The starting design was a 65-residue minibinder with two helices and three strands, modelled against the putative N-acetyltransferase YsnE from Alphaproteobacteria. All structures and binding outcomes here were predicted from models of the two proteins together, and none was measured.

Target sequence: MIEIHEADPTSDALRPLIEAHFAHGEAAGPAESNHTMDAQALAAEGIRFWAMFEDGQPVGCGALKALPDGTAEVKSVHIISKVRGRGLARQMMNHLTDEAGIQGVAALVLETGSEHLPEYAAARKLYERLGYSYCGPIFGYEDDPNSAFMRLALEPRK

Starting binder sequence: MELSREELRRLVEILRARPAHHGVTPGEINRLRRAVERGDEVEVAVMPLEDDDGVQAIVFFVFPR

This is the structural model for those sequences.
Amino acid sequence: MIEIHEADPTSDALRPLIEAHFAHGEAAGPAESNHTMDAQALAAEGIRFWAMFEDGQPVGCGALKALPDGTAEVKSVHIISKVRGRGLARQMMNHLTDEAGIQGVAALVLETGSEHLPEYAAARKLYERLGYSYCGPIFGYEDDPNSAFMRLALEPRK
Amino acid sequence: MELSREELRRLVEILRARPAHHGVTPGEINRLRRAVERGDEVEVAVMPLEDDDGVQAIVFFVFPR
């Protein structure tokens, strides 16, 4: 059973991951680093975050970041490899689109790997099928050969 | 959460080495690398996800100046 719930990402898992990679070469950083960026801190930055669950196990995520011009950036869409190829990325994208519509967002924007990066071809095709069109760089990004930017205008709800 | 500058450099290397294990895009990795070079503050959020290799997937937000 697939469920998508708004979730609170945390930095608690980041420290162990970085420390594991440092154990291959360097000592870990200070133990007293800040521990979390909670939902309130994320909301202050205009970020809303969702996790996707299969039978209660987290298998994916996606986020929206509100931008000053009334658009929102789709960020951090990820489905773990063991469940890819089942349309779950599309399901997450549809959820984010519905949530953006509820928020009154005028358009969704995103950055992904360009055609110079073949590993992003499936993502680009998904966004094309969802109605995204290619556009210039979005706020906060530079024009980069490895980046492609896409936009989906949203119709007003009601 | 704050990370040291050296921890952030290592994070850039991890993200580049493992593109299939996280939702961070090439443009976001480049924004992170530049923020590290400038000494900018970076805010990071993580959703721990288990994959077939037992490696947690990472989700990041990089905040520009």

The binder's second and third strands lay across a largely hydrophobic surface that included the target's Leu14, Ile47 and Phe49, while its first helix rested against target His21 and Phe22. Its second helix met more polar surroundings. There, binder Pro26 nestled against the target's Gly113, Leu117 and Tyr120, and the binder residues around it formed hydrogen bonds and salt bridges with target Lys75, Glu111, Glu142 and Asp144.

Each variant added mutations to the baseline, meaning the best binder up to that point.

## Variant 1: R, I and P at positions 26, 46 and 63

P26R, V46I and F63P together ranked lower than the starting design, which remained the baseline. The variant could not be placed reliably, so its contacts were unknown. A long, charged arginine may have fitted poorly in the niche of binder Pro26, but the other mutations also altered residues that had touched the target.

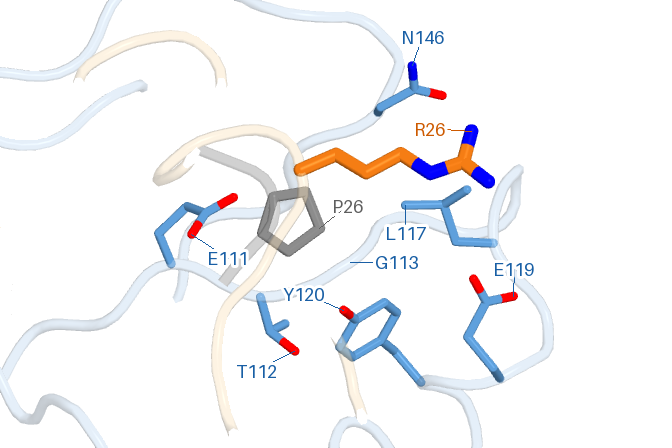
P26R near target Gly113, Leu117 and Tyr120, with the old side chain in gray, the new one in orange and target residues in blue. Only one of the repeated predictions is pictured each time, with dashes for its possible hydrogen bonds; only those that persist from model to model count as bonds in the text.

## Variant 2: P48L, D52Y, F63I

Combining P48L, D52Y and F63I left the ranking about the same, and the baseline stood. Binder position 48 traded target Ala13 for Leu17, and the new tyrosine reached target Lys82. Isoleucine at 63 gave up the phenylalanine's packing against target Met37 and Ile47, so gains and losses may have cancelled.

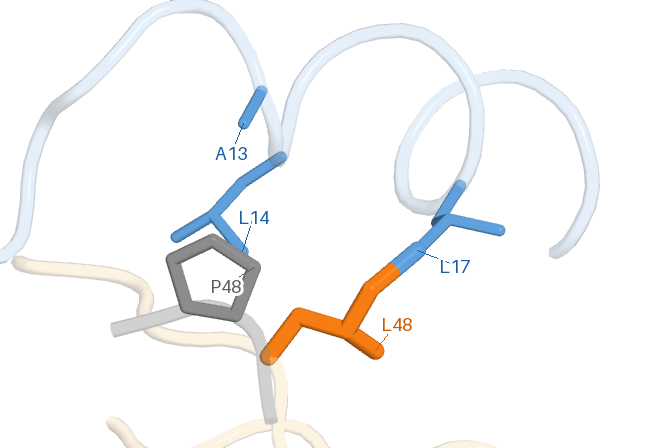
P48L beside target Ala13, Leu14 and Leu17.

## Variant 3: R31Q, E43L, E50P

R31Q, E43L and E50P were computed to be favorable together and were carried forward. Binder Arg31 had sat near another positive charge, target Lys75. Glutamine removed that pairing while still hydrogen bonding to the backbone of target Gly140 and lying against Tyr141.

As the binder shifted, its new Leu43 touched target Thr10 and Leu42 as well as Met37, and its Pro50 only grazed the target. Less repulsion and better hydrophobic packing are both plausible reasons, though neither was isolated.

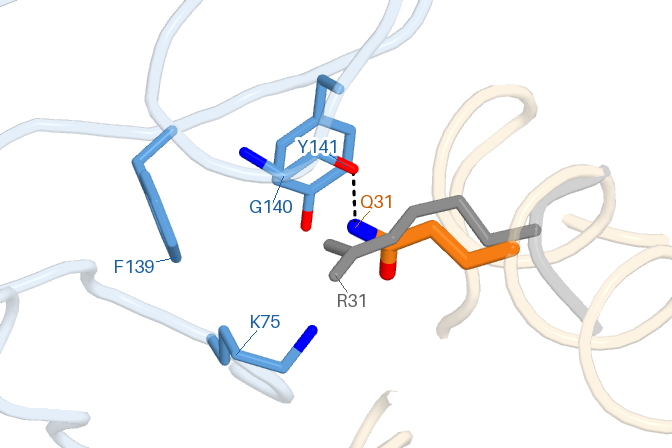
R31Q with target Lys75, Gly140 and Tyr141.

## Variant 4: P26S, M47W, F63V

With P26S, M47W and F63V, the design ranked lower than the new baseline and was dropped. Serine only skimmed the niche that binder Pro26 had filled, and valine at 63 lost target Met37 and Ile47. Tryptophan at 47 exchanged target Cys61 for Ala7 and Pro9 in a shifted pose. The packing lost by the smaller side chains may have outweighed anything the large ring offered.

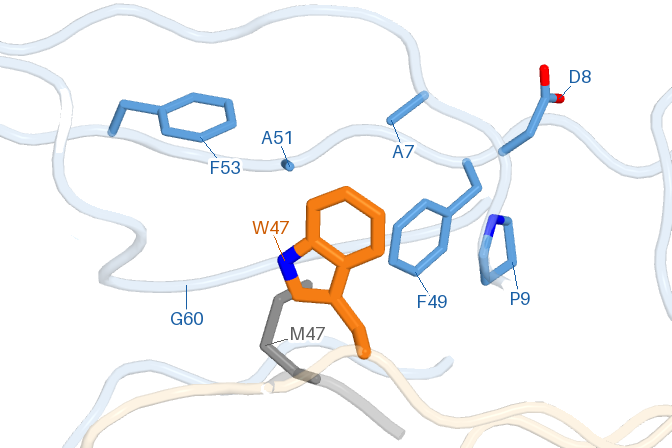
M47W among target Ala7, Pro9, Phe49 and Ala51.

## Variant 5: H21E, F60M

The pair H21E and F60M was computed to be roughly neutral and was not kept. Binder position 21 brushed target His78 with either side chain. Methionine at 60 settled against target Ile47 and Phe49, where phenylalanine had made little contact, but the binder also moved and exchanged contacts elsewhere.

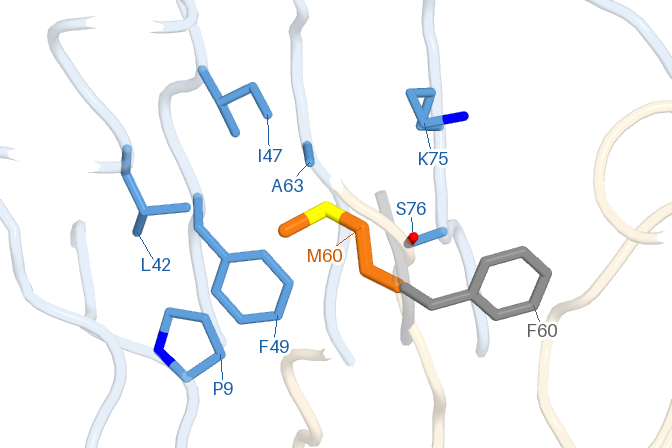
F60M near target Ile47, Phe49 and Lys75.

## Variant 6: R5L, P26Q, V42N

R5L, P26Q and V42N ranked lower, leaving the baseline in place. Glutamine at 26 retained target Asn146 but lost Gly113, Leu117 and Tyr120, again suggesting that a compact ring suited this niche. Binder position 42 also lost its backbone hydrogen bond to target His35, another possible cost. Position 5 had hardly engaged the target to begin with.

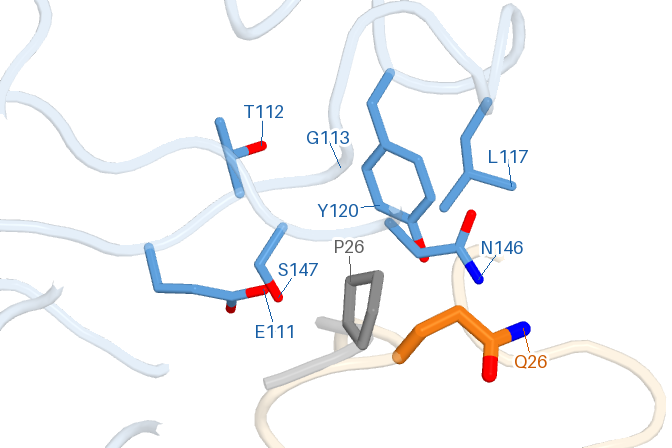
P26Q with target Gly113, Leu117, Tyr120 and Asn146.

## Variant 7: L3K, L49R

Introducing L3K and L49R made little difference to the ranking, and neither was retained. The binder's leucines had rested on target Phe22 and Ile80, respectively, and their charged replacements gave up that packing as the pose shifted. These hydrophobic contacts were apparently dispensable, or were offset elsewhere.

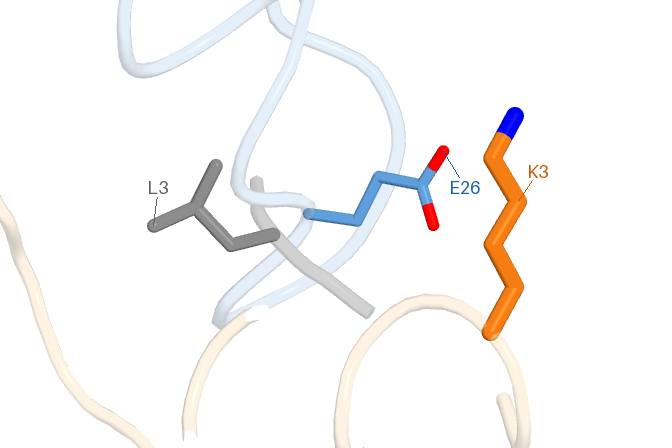
L3K near target Glu26, with the old binder laid onto the new pose.

## Variant 8: L43R, P48L, F61P

The variant carrying L43R, P48L and F61P ranked about level with the baseline, which stayed. Binder Arg43 kept only target Met37, position 48 moved from target Leu14 and Leu17 to Ala13, and proline at 61 made no lasting contact. The repositioned binder gained a salt bridge from its Glu7 to target Arg15, which may have helped compensate.

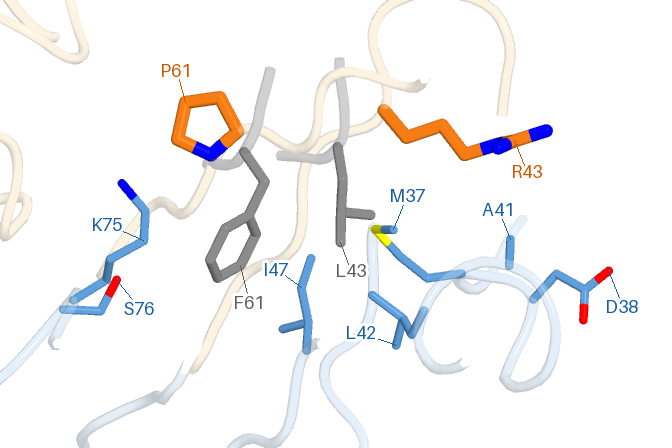
L43R and F61P with target Met37, Leu42, Ile47 and Lys75.

## Variant 9: S4H, G27Y, V42H

S4H, G27Y and V42H were computed to be unfavorable and were discarded. Binder Gly27 had made a backbone hydrogen bond to target Glu111. Tyrosine lost it despite finding new contacts, including target Tyr141 and Asp144, and neighboring binder Pro26 slipped away from target Gly113 and Asn146. The bulky ring may have displaced the helix. The histidines also gave up contacts, including the backbone bond from position 42 to target His35.

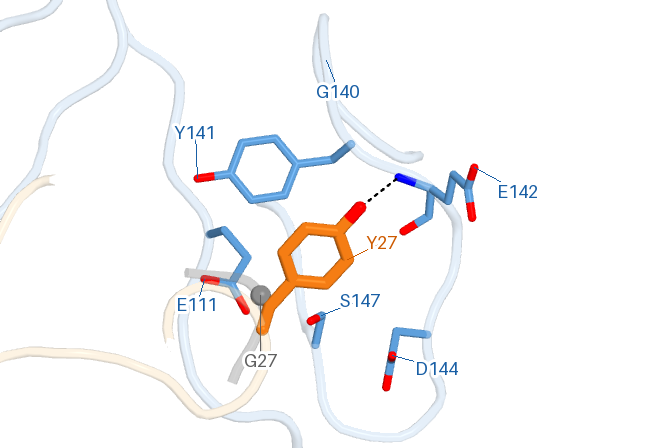
G27Y among target Glu111, Tyr141, Glu142 and Asp144.

## Variant 10: L11A, G23I

Together, L11A and G23I ranked lower and were not adopted. Shortening binder Leu11 removed most of its contact with target Phe22, while isoleucine at 23 gained packing against target His78. Lost hydrophobic contact could explain the result, as could replacing a flexible loop glycine with a branched residue.

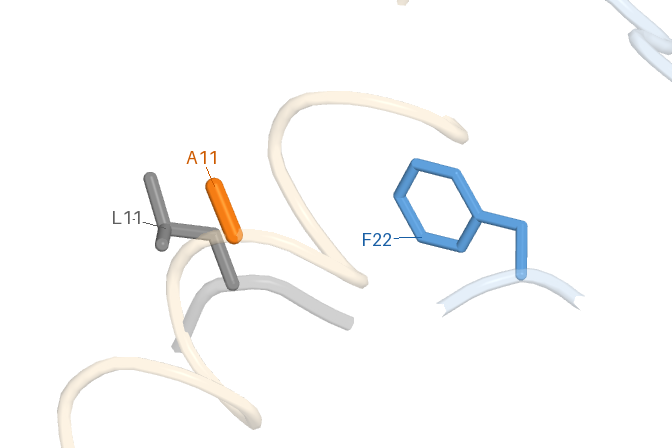
L11A beside target Phe22.

## Variant 11: L11V, H21Y, Q31D

The set L11V, H21Y and Q31D was computed to be unfavorable, so the baseline held. Aspartate at 31 lost both the hydrogen bond to target Gly140 and the packing against Tyr141. It is shorter than glutamine, and its charged side chain cannot donate a hydrogen bond to a backbone carbonyl. Valine at 11 scarcely reached target Phe22, and a new backbone bond from binder Tyr21 to target His78 apparently did not make up the difference.

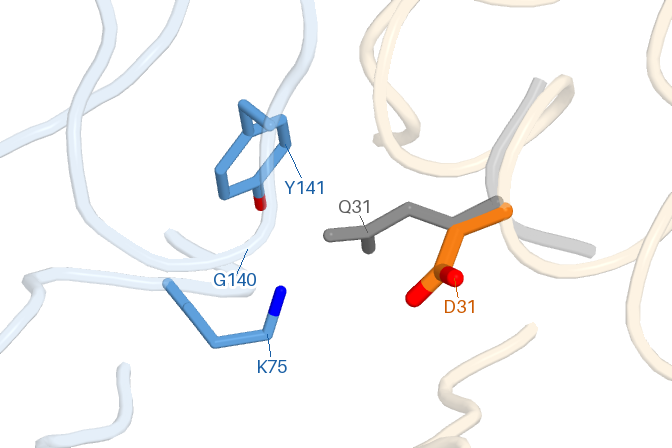
Q31D near target Lys75, Gly140 and Tyr141.

## Variant 12: A17E, F61P

A17E with F61P ranked higher and became the baseline. Binder Glu17 formed a hydrogen bond to target His21, where alanine had made no stable contact. Proline at 61 surrendered the packing against target Ile47, Ala63 and Lys75, but neighboring binder Phe60 now covered that patch. Since F61P had also appeared in neutral variant 8, the gain may have come from Glu17 or from the combination.

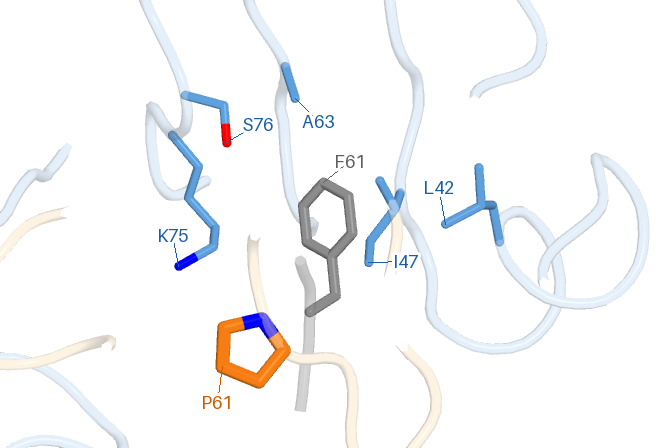
F61P with target Ile47, Ala63 and Lys75.

## Variant 13: I14L, A20P

I14L and A20P ranked lower than this baseline and were set aside. Binder Ile14 had touched target Ile18, His21 and Phe22, whereas leucine kept only His21, suggesting that the branching of the side chain mattered. Proline at 20 added target Glu119 to the existing Tyr120 contact, though it may also have constrained the loop.

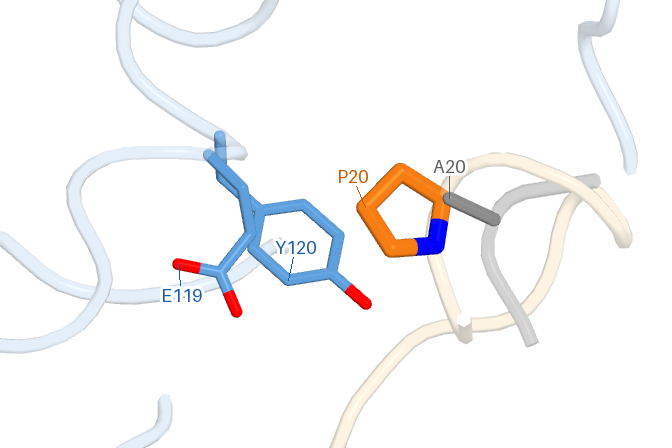
A20P beside target Glu119 and Tyr120.

## Variant 14: I14L, H21E, A57P

Combining I14L with H21E and A57P was computed to be unfavorable, and the baseline was unchanged. Binder Leu14 again lost target Ile18 and Phe22, although it and the new Pro57 both lay against target Leu17. Position 21 lost a backbone hydrogen bond to target His78. The repeated result cast suspicion on I14L, but that mutation was never tested alone.

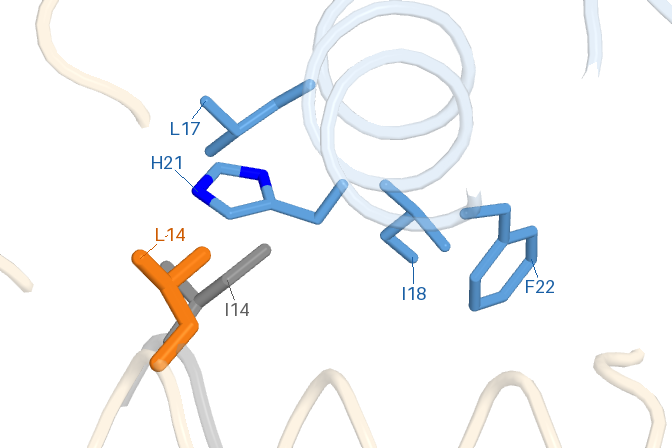
I14L among target Leu17, Ile18, His21 and Phe22.

## Variant 15: P48I, V59R, F63H

P48I, V59R and F63H ranked far lower and were rejected. Binder Val59 had only grazed target Leu14, while arginine pressed against target Cys61, Ser76 and His78 without a salt bridge. Burying an unpaired charge is costly and could explain the large drop. Isoleucine at 48 picked up target Ala13, and position 63 stayed peripheral.

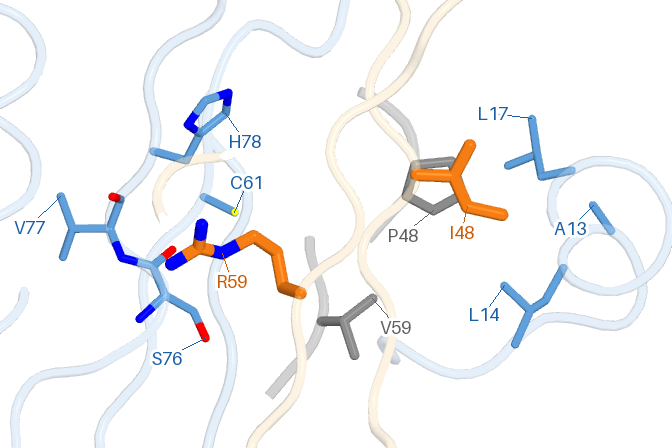
P48I and V59R with target Ala13, Cys61, Ser76 and His78.

## Variant 16: E13P, A20L, V44F

The mutations E13P, A20L and V44F were computed to be unfavorable and went no further. Binder Leu20 and Phe44 kept their predecessors' packing and added backbone hydrogen bonds to target His78 and His35, respectively. Position 13, however, lost target Phe22. Proline lacks the backbone NH that helps hold a helix together, so it may also have disturbed the binder's first helix.

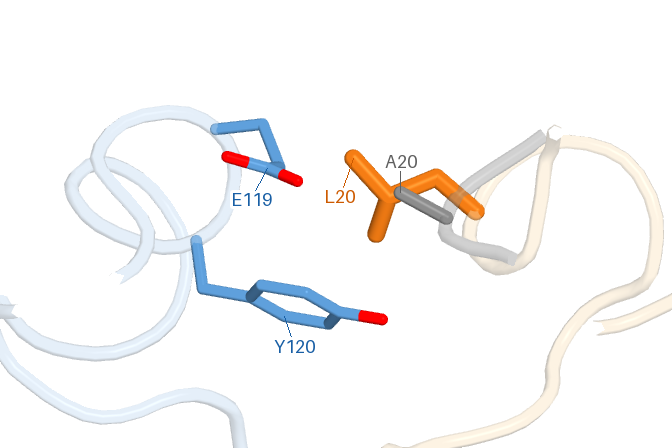
A20L next to target Glu119 and Tyr120.

## Variant 17: P19I, Q31L

With P19I and Q31L, the design ranked far lower and the baseline stood. No reliable pose emerged, so there were no new contacts to explain the fall. Leucine's side chain could not have replaced the hydrogen bond from binder Gln31 to target Gly140, and removing binder Pro19 may have loosened its loop.

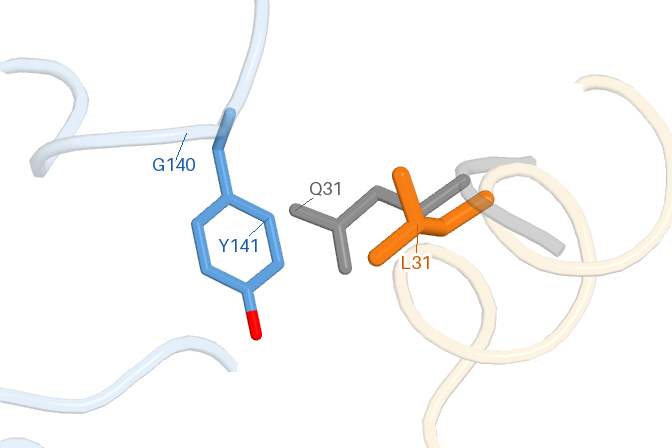
Q31L near target Gly140 and Tyr141, with the variant laid onto the earlier design's pose.

## Variant 18: E2R, A57P, F60M

E2R, A57P and F60M ranked higher and were all kept. Binder Pro57 lay against target Ala13 and Leu14, where alanine had merely brushed Leu17. Methionine at 60 retained target Ile47, Phe49 and Lys75 but released Ala63 and Ser76. Binder position 2 lost its backbone hydrogen bond to target Arg15, while binder Met1 gained one to target Asp38. Both A57P and F60M had appeared earlier in variants that brought no improvement, so any benefit from them may have depended on context.

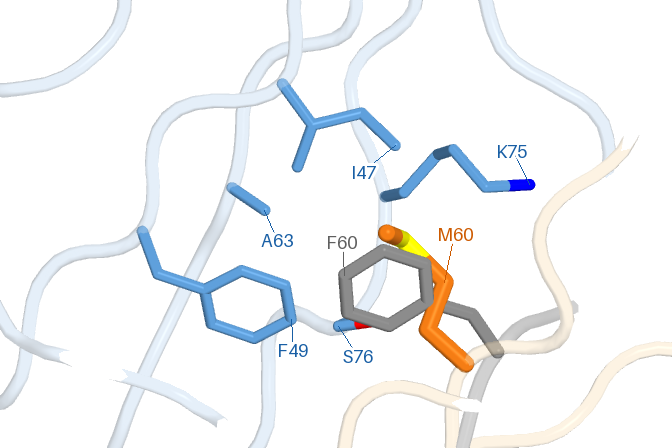
F60M with target Ile47, Phe49 and Lys75.

## The resulting design and what the predictions favor

Variant 18 was the best design overall and ranked far higher than the start, with a confidently predicted interface. It carried E2R, A17E, R31Q, E43L, E50P, A57P, F60M and F61P.

Final binder sequence: MRLSREELRRLVEILRERPAHHGVTPGEINQLRRAVERGDEVLVAVMPLPDDDGVQPIVMPVFPR

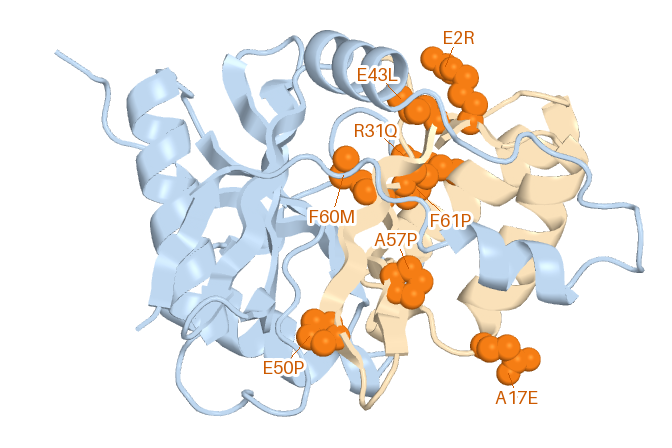
The final complex, with the target in pale blue, the binder in pale orange and side chains that differ from the start as orange spheres.

Because mutations always came in groups, the preferences of single positions are inferences. The most consistent concern the binder's second helix. The predictions favor a compact proline at 26 against target Leu117 and Tyr120, a glycine at 27 whose backbone can reach target Glu111, and a neutral hydrogen bond donor such as glutamine at 31 for target Gly140. Around these, binder Glu28 and Arg34 paired with target Lys75 and Glu142.

Elsewhere, the predictions mostly favor well-fitted hydrophobic side chains. Binder Leu11 and Ile14 faced the target helix bearing Leu14 and Ile18. On the binder's strands, Leu43 met target Leu42, Pro57 met target Ala13 and Leu14, and Met47 and Met60 covered the area around target Phe49.

The models argue against replacing binder Pro26, adding bulk at 27, shortening 11, putting aspartate or leucine at 31, placing proline at 13 or burying a charge at 59. Several lower-ranked variants gained contacts, so extra contact alone was a poor guide to predicted binding.